# Mutating an antibody Fv against dCTP deaminase

The target is dCTP deaminase from Desulfobacter, possibly a single domain of it.

Target sequence: MTALSDNDIKRLWNEGHFVVDPFPSKINPASIDLTLGNKQYQYNFENYILGSEIDSEKDVVQTEFLSLTLAHGDSVYIGIAEKLSIPSDTMGYVFPRSSITRLGIQIIPVFMNPGYTGYMPLTITNHSGKPVTIKPGFRIAQLSLFSLNTKSGNTYGRREDAKYQNEEVSHSQLHKDEEFQAAIDRAVQRMAPNISKLIDTSK

Starting Fv, numbered sequentially along each chain: VH: EVQLVESGGGLIQPGGSLRLSCVVSGFTYGYPYDSWIRQAPGKGLEWVSVITLGYSTYYADSVKGRFTISRDSSQNTLYLQMNSLRAEDTAVYYCAREGVGWEAWGQGTLVTVSS VL: DIQMTQSPSPLSASVGDRVTITCQASQDIYVALNWYQQKPGKAPKLLIHDGSKLEAGVPSRFSGSGSGTDFTFTISSLQPEDIATYYCQQGNLLPLTFGGGTKVEIK

Modelled complex:
Amino acid sequence: MTALSDNDIKRLWNEGHFVVDPFPSKINPASIDLTLGNKQYQYNFENYILGSEIDSEKDVVQTEFLSLTLAHGDSVYIGIAEKLSIPSDTMGYVFPRSSITRLGIQIIPVFMNPGYTGYMPLTITNHSGKPVTIKPGFRIAQLSLFSLNTKSGNTYGRREDAKYQNEEVSHSQLHKDEEFQAAIDRAVQRMAPNISKLIDTSK
Amino acid sequence: EVQLVESGGGLIQPGGSLRLSCVVSGFTYGYPYDSWIRQAPGKGLEWVSVITLGYSTYYADSVKGRFTISRDSSQNTLYLQMNSLRAEDTAVYYCAREGVGWEAWGQGTLVTVSS
Amino acid sequence: DIQMTQSPSPLSASVGDRVTITCQASQDIYVALNWYQQKPGKAPKLLIHDGSKLEAGVPSRFSGSGSGTDFTFTISSLQPEDIATYYCQQGNLLPLTFGGGTKVEIK
Repeated sequence: MTALSDNDIKRLWNEGHFVVDPFPSKINPASIDLTLGNKQYQYNFENYILGSEIDSEKDVVQTEFLSLTLAHGDSVYIGIAEKLSIPSDTMGYVFPRSSITRLGIQIIPVFMNPGYTGYMPLTITNHSGKPVTIKPGFRIAQLSLFSLNTKSGNTYGRREDAKYQNEEVSHSQLHKDEEFQAAIDRAVQRMAPNISKLIDTSK
Repeated sequence: EVQLVESGGGLIQPGGSLRLSCVVSGFTYGYPYDSWIRQAPGKGLEWVSVITLGYSTYYADSVKGRFTISRDSSQNTLYLQMNSLRAEDTAVYYCAREGVGWEAWGQGTLVTVSS
Repeated sequence: DIQMTQSPSPLSASVGDRVTITCQASQDIYVALNWYQQKPGKAPKLLIHDGSKLEAGVPSRFSGSGSGTDFTFTISSLQPEDIATYYCQQGNLLPLTFGGGTKVEIK
């Protein structure tokens, strides 16, 4: 497994194997910068029980911003401006830029599966102790790519359980994991015979 | 230095169509959006449309469904396709580009919609 | 949509006067408020962004203050070349919106 240089990234992009659109004007020696987009979301629930269904209309507030001020301790979820398509023989990591980290702004690192296509959302938290204003167009993260020895036999876009493929702006879909569905099913089975009417989530 | 030059304005009858162009020269990294803003004679400024770096498009309610903003793949030319024009669309149309720490406007192109 | 209410409109003042224009947003826009100057027949020119930040090349007699919903634009000593219409504009959320404008004239 080898980190891809700027020349490797350009080659894969020119060949159509790696998509980053729009393409950055500058490429770092072993990474490309990712740009903050204008679509953000926040969760609207008081207490999230892990694995519970998230209703995009009730539990998620999305806004389209051109300027956002984060108080100390605020977290927001913002899509990058670039569409990414990761080659099937490559994996990636999204890291914060060191200049952003030095301001006390945290960005949670993201693993990029081979075959992923979409607009990756970033989790951004302000721990600087001061209000911080962010705007679309800031380069706040970077993507590094790493070669696999062989092409993956189960790329992200071909998996039937791929939750985020071709995403525009996606909140968590943890509830769609098989283990959480199985846990929900077991809980229903332990209840009285007609309890299924009480757990109908369409209400 | 970023410079924007609009073209494509003119006189058109109601119901007609025009396509405005805005040629952008000079670049800086990290521009978040390109906009069309208009100003009717003797009136204030009105935002019309924006296209983001990620190619999402947004429109004022007064033009939604009639106007279409676009940008070529080089991001050097911004367009506004204006269909089903109305007398109230008469205005000077400005293009603008905003980047990180800077903003630039064109000088405007006049669109007149009258019989 | 965020409504921007700008006052006064119009405004007459003498050369050397301190001029103050206010802008009120219908909801919290934090610091996302811009001030533009537009002279007759010209494109608008950005003077102040993010409430108080002066654009490069803009004379220091121009200033801005405020956050949240209430913002103020000030010319500390009005000059003849400052005759123009001034607009505030919120840059927080789409759709972007402008104040109605304040035409500044010399008495």

All structures and binding effects described here are computed predictions, not measurements.

## 1. Heavy-chain Y29S/Y33I

The Y29S/Y33I mutant shows far poorer predicted binding than the reference, the best design so far, which here is the starting Fv. In the reference, these CDR-H1 tyrosines rest against target S25 and L66, respectively. The mutant cannot be placed reliably on the target, so its contacts are unknown. Losing both rings plausibly removes too much contact surface, and the mutations are dropped.

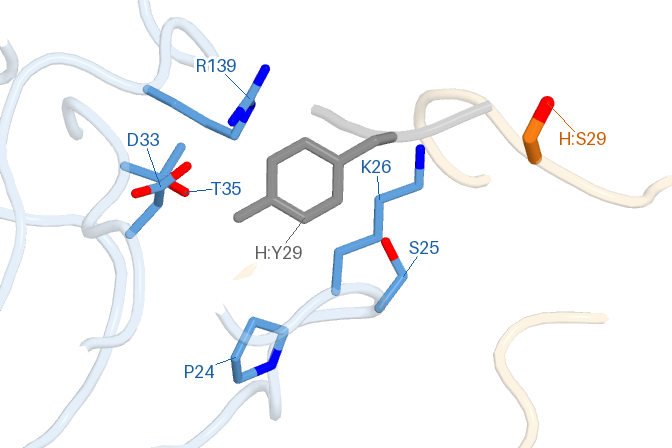
Heavy-chain Y29S overlaid on the earlier design's pose near target P24, S25 and K26, with the old side chain gray, the new one orange and target residues blue. The close-ups each come from a single predicted structure, whose polar contacts are dashed; some don't hold up in repeat predictions, and the text doesn't count them.

## 2. Heavy-chain V100S/light-chain N92L

With V100S/N92L, predicted binding deteriorates sharply versus the reference. Heavy-chain V100 in CDR-H3 originally lies against target F138, while light-chain N92 in CDR-L3 forms main-chain hydrogen bonds with target L66 and S67. No dependable binding mode emerges for the mutant. Serine is a poor partner for a phenyl ring, and leucine may suit the polar surroundings of light-chain position 92 badly, but the effects cannot be separated. Neither mutation is kept.

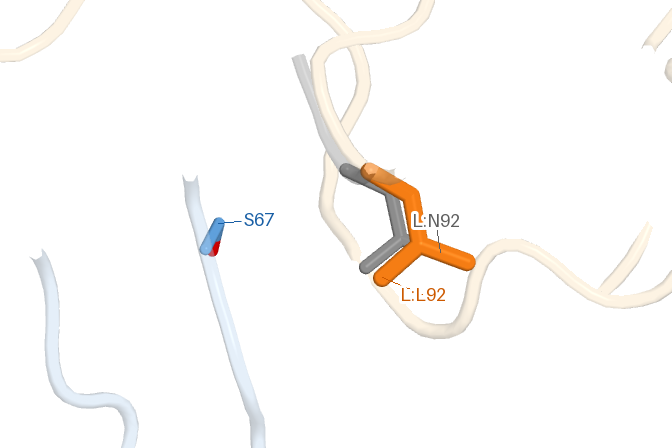
Light-chain N92L overlaid on the earlier design's pose, beside target S67.

## 3. Heavy-chain Y31F/V100I/light-chain N92H

In the Y31F/V100I/N92H mutant, predicted recognition of the target is improved over the reference. Heavy-chain I100 keeps the contact with target F138 and extends to G137. Light-chain H92 retains the main-chain bond to target L66 and hydrogen-bonds to the backbone of S67. Heavy-chain position 31, in CDR-H1, makes no lasting contact with either ring, and heavy-chain Y58 loses its hydrogen bond to target E64.

A slightly larger hydrophobe at heavy-chain 100 and a polar ring at light-chain 92 are plausible contributors, though neither is tested alone. This mutant becomes the reference.

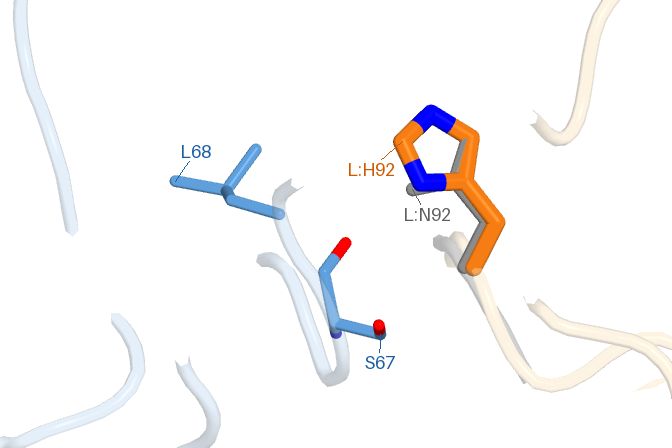
Light-chain N92H beside target S67 and L68.

## 4. Heavy-chain G54A/Y55F

When G54A/Y55F is compared with the reference, its predicted binding is judged worse. In CDR-H2, G54 only grazes target A81 and Y119, and Y55 brushes target D21 and P22. Alanine makes firmer contact with A81, whereas F55 drifts out of contact. Light-chain G91 also gains a main-chain bond to target S67.

The contacts do not clearly explain the decline, although the tyrosine hydroxyl may suit the acidic D21 better than a bare ring does. The reference stands.

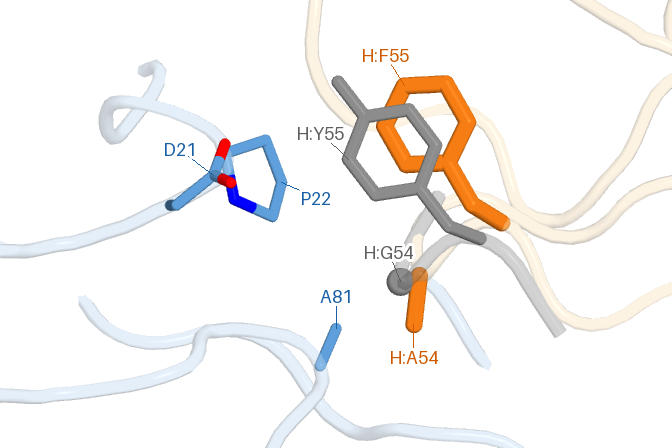
Heavy-chain G54A/Y55F near target D21, P22 and A81.

## 5. Heavy-chain Y33F/G54D

Binding after Y33F/G54D is predicted to be stronger. Where Y33 meets only target L66, F33 also reaches target N38 and P136. D54 replaces glycine's glancing contacts with a salt bridge to target K39 and packing against Y119. Elsewhere, light-chain L94 engages target E64 through packing and a main-chain bond, while heavy-chain Y58 loses its hydrogen bond to target N38.

Both mutations make chemical sense: a ring without a hydroxyl fits between leucine and proline, and a carboxylate complements lysine. Their separate shares are unknown, and both enter the new reference.

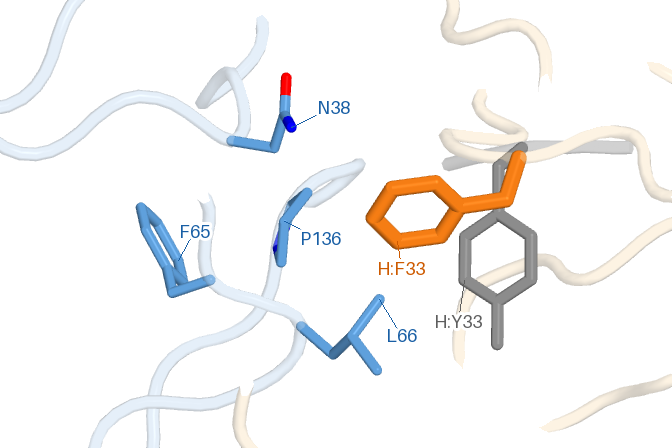
Heavy-chain Y33F among target N38, F65, L66 and P136.

## 6. Heavy-chain P32S/light-chain H92N

The P32S/H92N mutant shows essentially unchanged predicted binding. In CDR-H1, heavy-chain P32 sits against target P136 and G137, and serine trades that packing for a hydrogen bond to the P136 backbone. Light-chain N92 preserves the main-chain bonds to target L66 and S67. Heavy-chain F33 slips away from target N38 and P136, and light-chain L94 stops packing against target E64.

Both positions appear to tolerate these polar alternatives, unless opposing effects cancel. The reference keeps its proline and histidine.

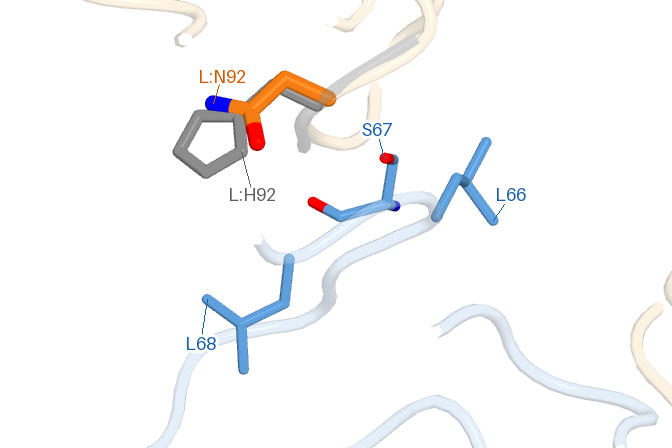
Light-chain H92N alongside target L66, S67 and L68.

## 7. Heavy-chain L53F/S56Q

With L53F/S56Q, predicted binding falls far below that of the reference. L53 in CDR-H2 nestles among target P22, T35 and A81, and phenylalanine exchanges P22 for G137. Q56 hydrogen-bonds to target K39 just as serine does.

The neighbors shift too. Heavy-chain D54 loses its salt bridge to K39 and touches target P22, while heavy-chain F33 and I100 lose target N38 and G137, respectively. Heavy-chain Y58 regains its bond to N38. The larger side chains may displace the loop enough to break the charge pair, and both are discarded.

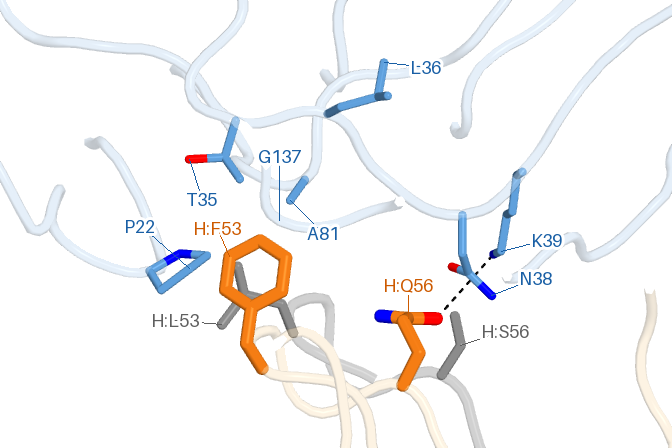
Heavy-chain L53F/S56Q with target P22, T35, K39, A81 and G137.

## 8. Heavy-chain P32W/light-chain A32G

In the P32W/A32G mutant, predicted recognition is much poorer than in the reference. Heavy-chain W32 gives up proline's contacts with target P136 and G137 and finds no stable replacement. Light-chain position 32, in CDR-L1, only skims target S67 as either alanine or glycine.

Heavy-chain F31 moves onto target N38 and P136 as F33 leaves them. Heavy-chain I100 also reaches P136, and heavy-chain L53 loses target A81. This suggests that tryptophan does not fit and rearranges CDR-H1, although the glycine may contribute. The reference is retained.

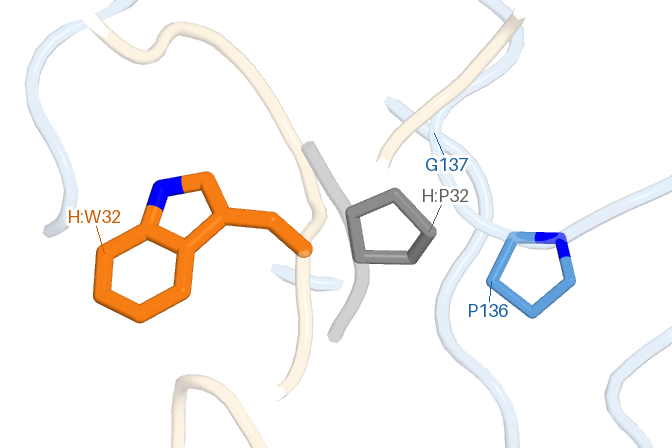
Heavy-chain P32W near target P136 and G137.

## 9. Heavy-chain P32Y/F33I

Set against the reference, P32Y/F33I is predicted to bind less well. Y32 fails to hold target P136 and G137, which heavy-chain F31 takes over. I33 keeps target L66 but lacks phenylalanine's reach to N38 and P136, and heavy-chain L53 again loses target A81.

Position 32 seems to accept small residues more readily than aromatic ones, while position 33 appears to benefit from a broad ring. Neither mutation goes forward.

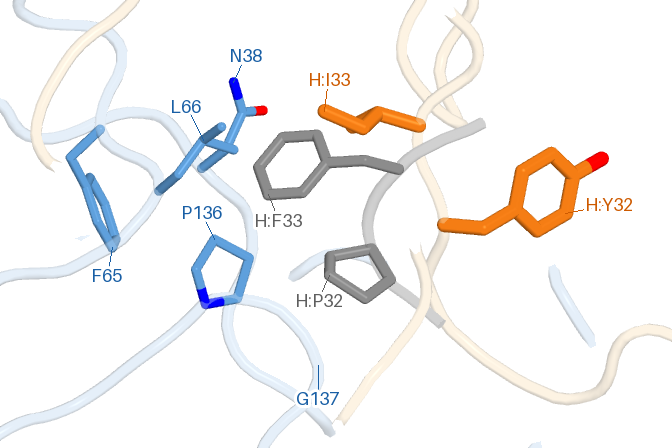
Heavy-chain P32Y/F33I with target N38, L66, P136 and G137.

## 10. Heavy-chain Y29N/D54E/light-chain Y30R

Binding after Y29N/D54E/Y30R is expected to be much weaker. In the reference, heavy-chain Y29 contacts target S25, heavy-chain D54 engages target K39 and Y119, and light-chain Y30 in CDR-L1 leans on target T69. The mutant's placement is too uncertain to assign contacts.

Glutamate keeps the charge but lengthens the side chain, and the other mutations remove aromatic surfaces. Any of these could be responsible, and all are dropped.

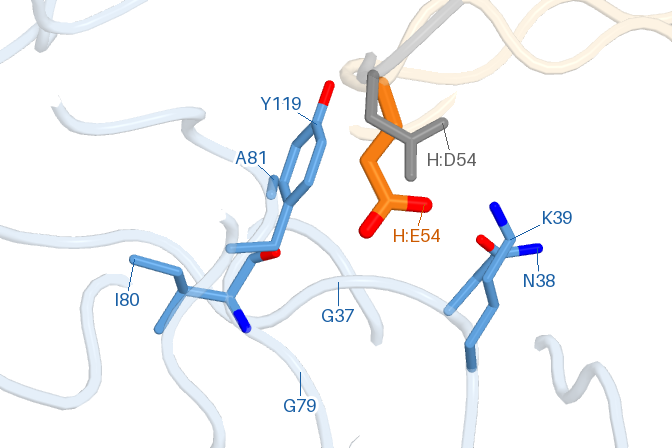
Heavy-chain D54E near target K39, A81 and Y119.

## 11. Light-chain L93Q/L94H

The L93Q/L94H mutant shows far poorer predicted binding. In the reference CDR-L3, L93 lies against target F65, while L94 contacts target E64 and L66 and forms a main-chain bond with E64. The mutant yields no trustworthy model of the complex.

Polar replacements probably cover the target's phenylalanine and leucine poorly, and may unsettle the backbone pairing as well. The reference keeps both leucines.

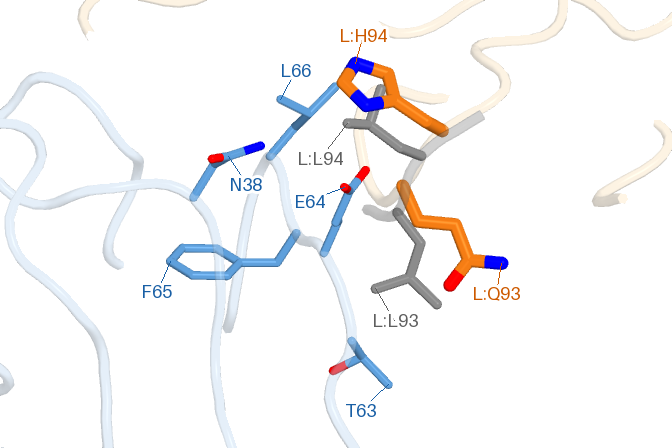
Light-chain L93Q/L94H beside target E64, F65 and L66.

## 12. Heavy-chain L53I/light-chain G91L/L93I

With L53I/G91L/L93I, predicted binding declines relative to the reference. Heavy-chain I53 only brushes target P22, T35 and A81, where leucine sits snugly. Light-chain I93 likewise loosens the contact with target F65. Light-chain L91, in CDR-L3, keeps glycine's main-chain bond to target S67 but adds no packing. Heavy-chain F33 loses target N38 and P136, and light-chain L94 loses its bond to target E64.

Isoleucine branches closer to the backbone than leucine, so shape may matter here as much as hydrophobicity. The reference is unchanged.

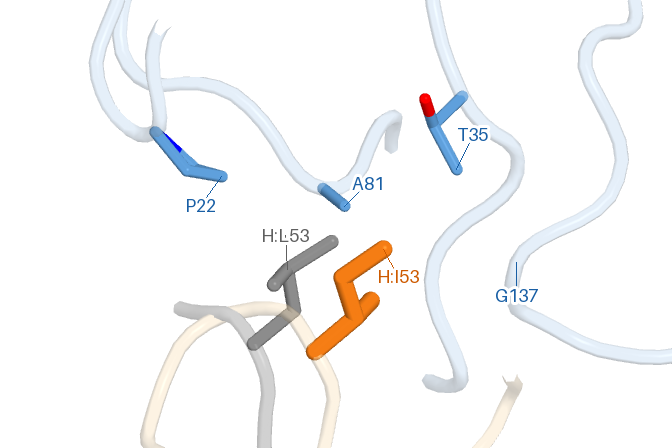
Heavy-chain L53I among target P22, T35, A81 and G137.

## 13. Heavy-chain L53M/light-chain D50N

In the L53M/D50N mutant, predicted recognition is poorer than in the reference. Heavy-chain M53 keeps target A81 but loses P22 and T35. Light-chain D50 in CDR-L2 forms a salt bridge with target K135, whereas the neutral asparagine makes no persistent contact.

The lost charge pair, the reduced packing or both could account for the decline. Neither mutation is adopted.

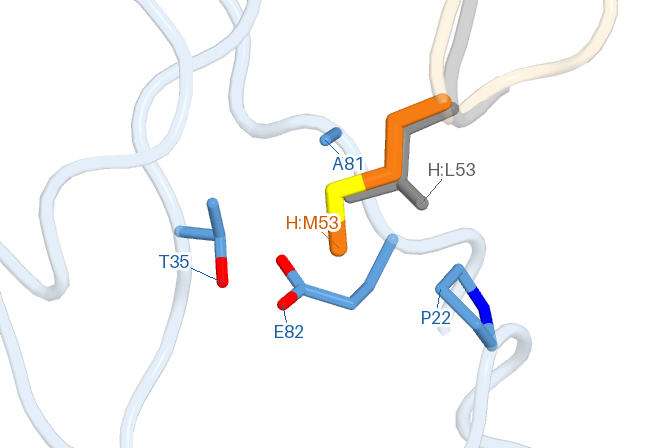
Heavy-chain L53M near target P22, T35 and A81.

## 14. Heavy-chain E98W/light-chain L96P

Compared with the reference, E98W/L96P is judged to have better predicted binding. Heavy-chain E98 in CDR-H3 has no stable target partner, but tryptophan reaches target L66. Light-chain P96 in CDR-L3 maintains leucine's contact with that same residue. Heavy-chain I100 exchanges its packing against target G137 and F138 for a backbone hydrogen bond to K135, and light-chain G91 gains a backbone hydrogen bond to target S67.

Replacing an unengaged charge with a large ring plausibly buries target L66 more fully, and the compact proline may make room for it. The mutations are tested only together, and both are kept.

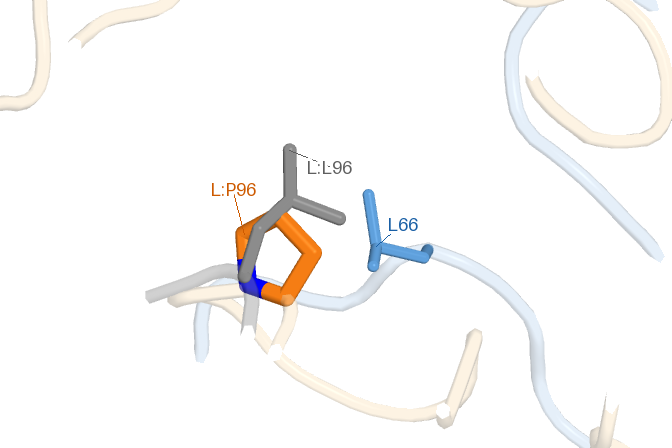
Light-chain L96P against target L66.

## The resulting design and what the target favors

The best design is mutant 14, which carries heavy-chain Y31F/Y33F/G54D/E98W/V100I and light-chain N92H/L96P. It is predicted to bind far better than the starting Fv, with a confidently modelled interface.

Final Fv: VH: EVQLVESGGGLIQPGGSLRLSCVVSGFTYGFPFDSWIRQAPGKGLEWVSVITLDYSTYYADSVKGRFTISRDSSQNTLYLQMNSLRAEDTAVYYCARWGIGWEAWGQGTLVTVSS VL: DIQMTQSPSPLSASVGDRVTITCQASQDIYVALNWYQQKPGKAPKLLIHDGSKLEAGVPSRFSGSGSGTDFTFTISSLQPEDIATYYCQQGHLLPPTFGGGTKVEIK

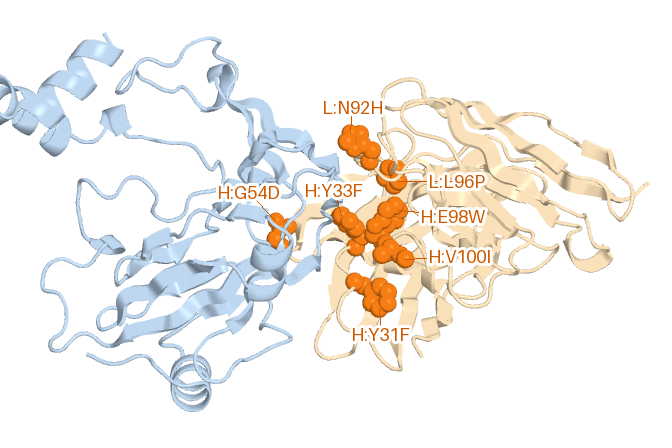
The whole final complex, with the target pale blue, the binder pale orange and side chains that differ from the start as orange spheres.

The predictions favor a nonpolar enclosure around target L66, built from aromatic heavy-chain F33 and W98 and from light-chain L94 and P96. Beside it, light-chain L93 covers target F65, and the CDR-L3 backbone pairs with target E64, L66 and S67. Histidine and asparagine both appear suitable at light-chain 92.

They also favor aspartates facing the target's lysines: heavy-chain D54 at K39, supported by heavy-chain S56, and light-chain D50 at K135. Target P136 and G137 suit a small residue at heavy-chain 32, and the site around target A81 suits leucine at heavy-chain 53. Isoleucine is retained at heavy-chain 100, although its final contact is through the backbone. Tyrosines at heavy-chain 29 and 58 and light-chain 30 cover target S25, E64 and T69, respectively.

The predictions disfavor mutants with large rings at heavy-chain 32, isoleucine at heavy-chain 33, replacements for heavy-chain L53 or Y29, polar residues at light-chain 93 and 94, or a neutral residue at light-chain 50. Because every mutant combines mutations, these preferences are inferences about the individual positions.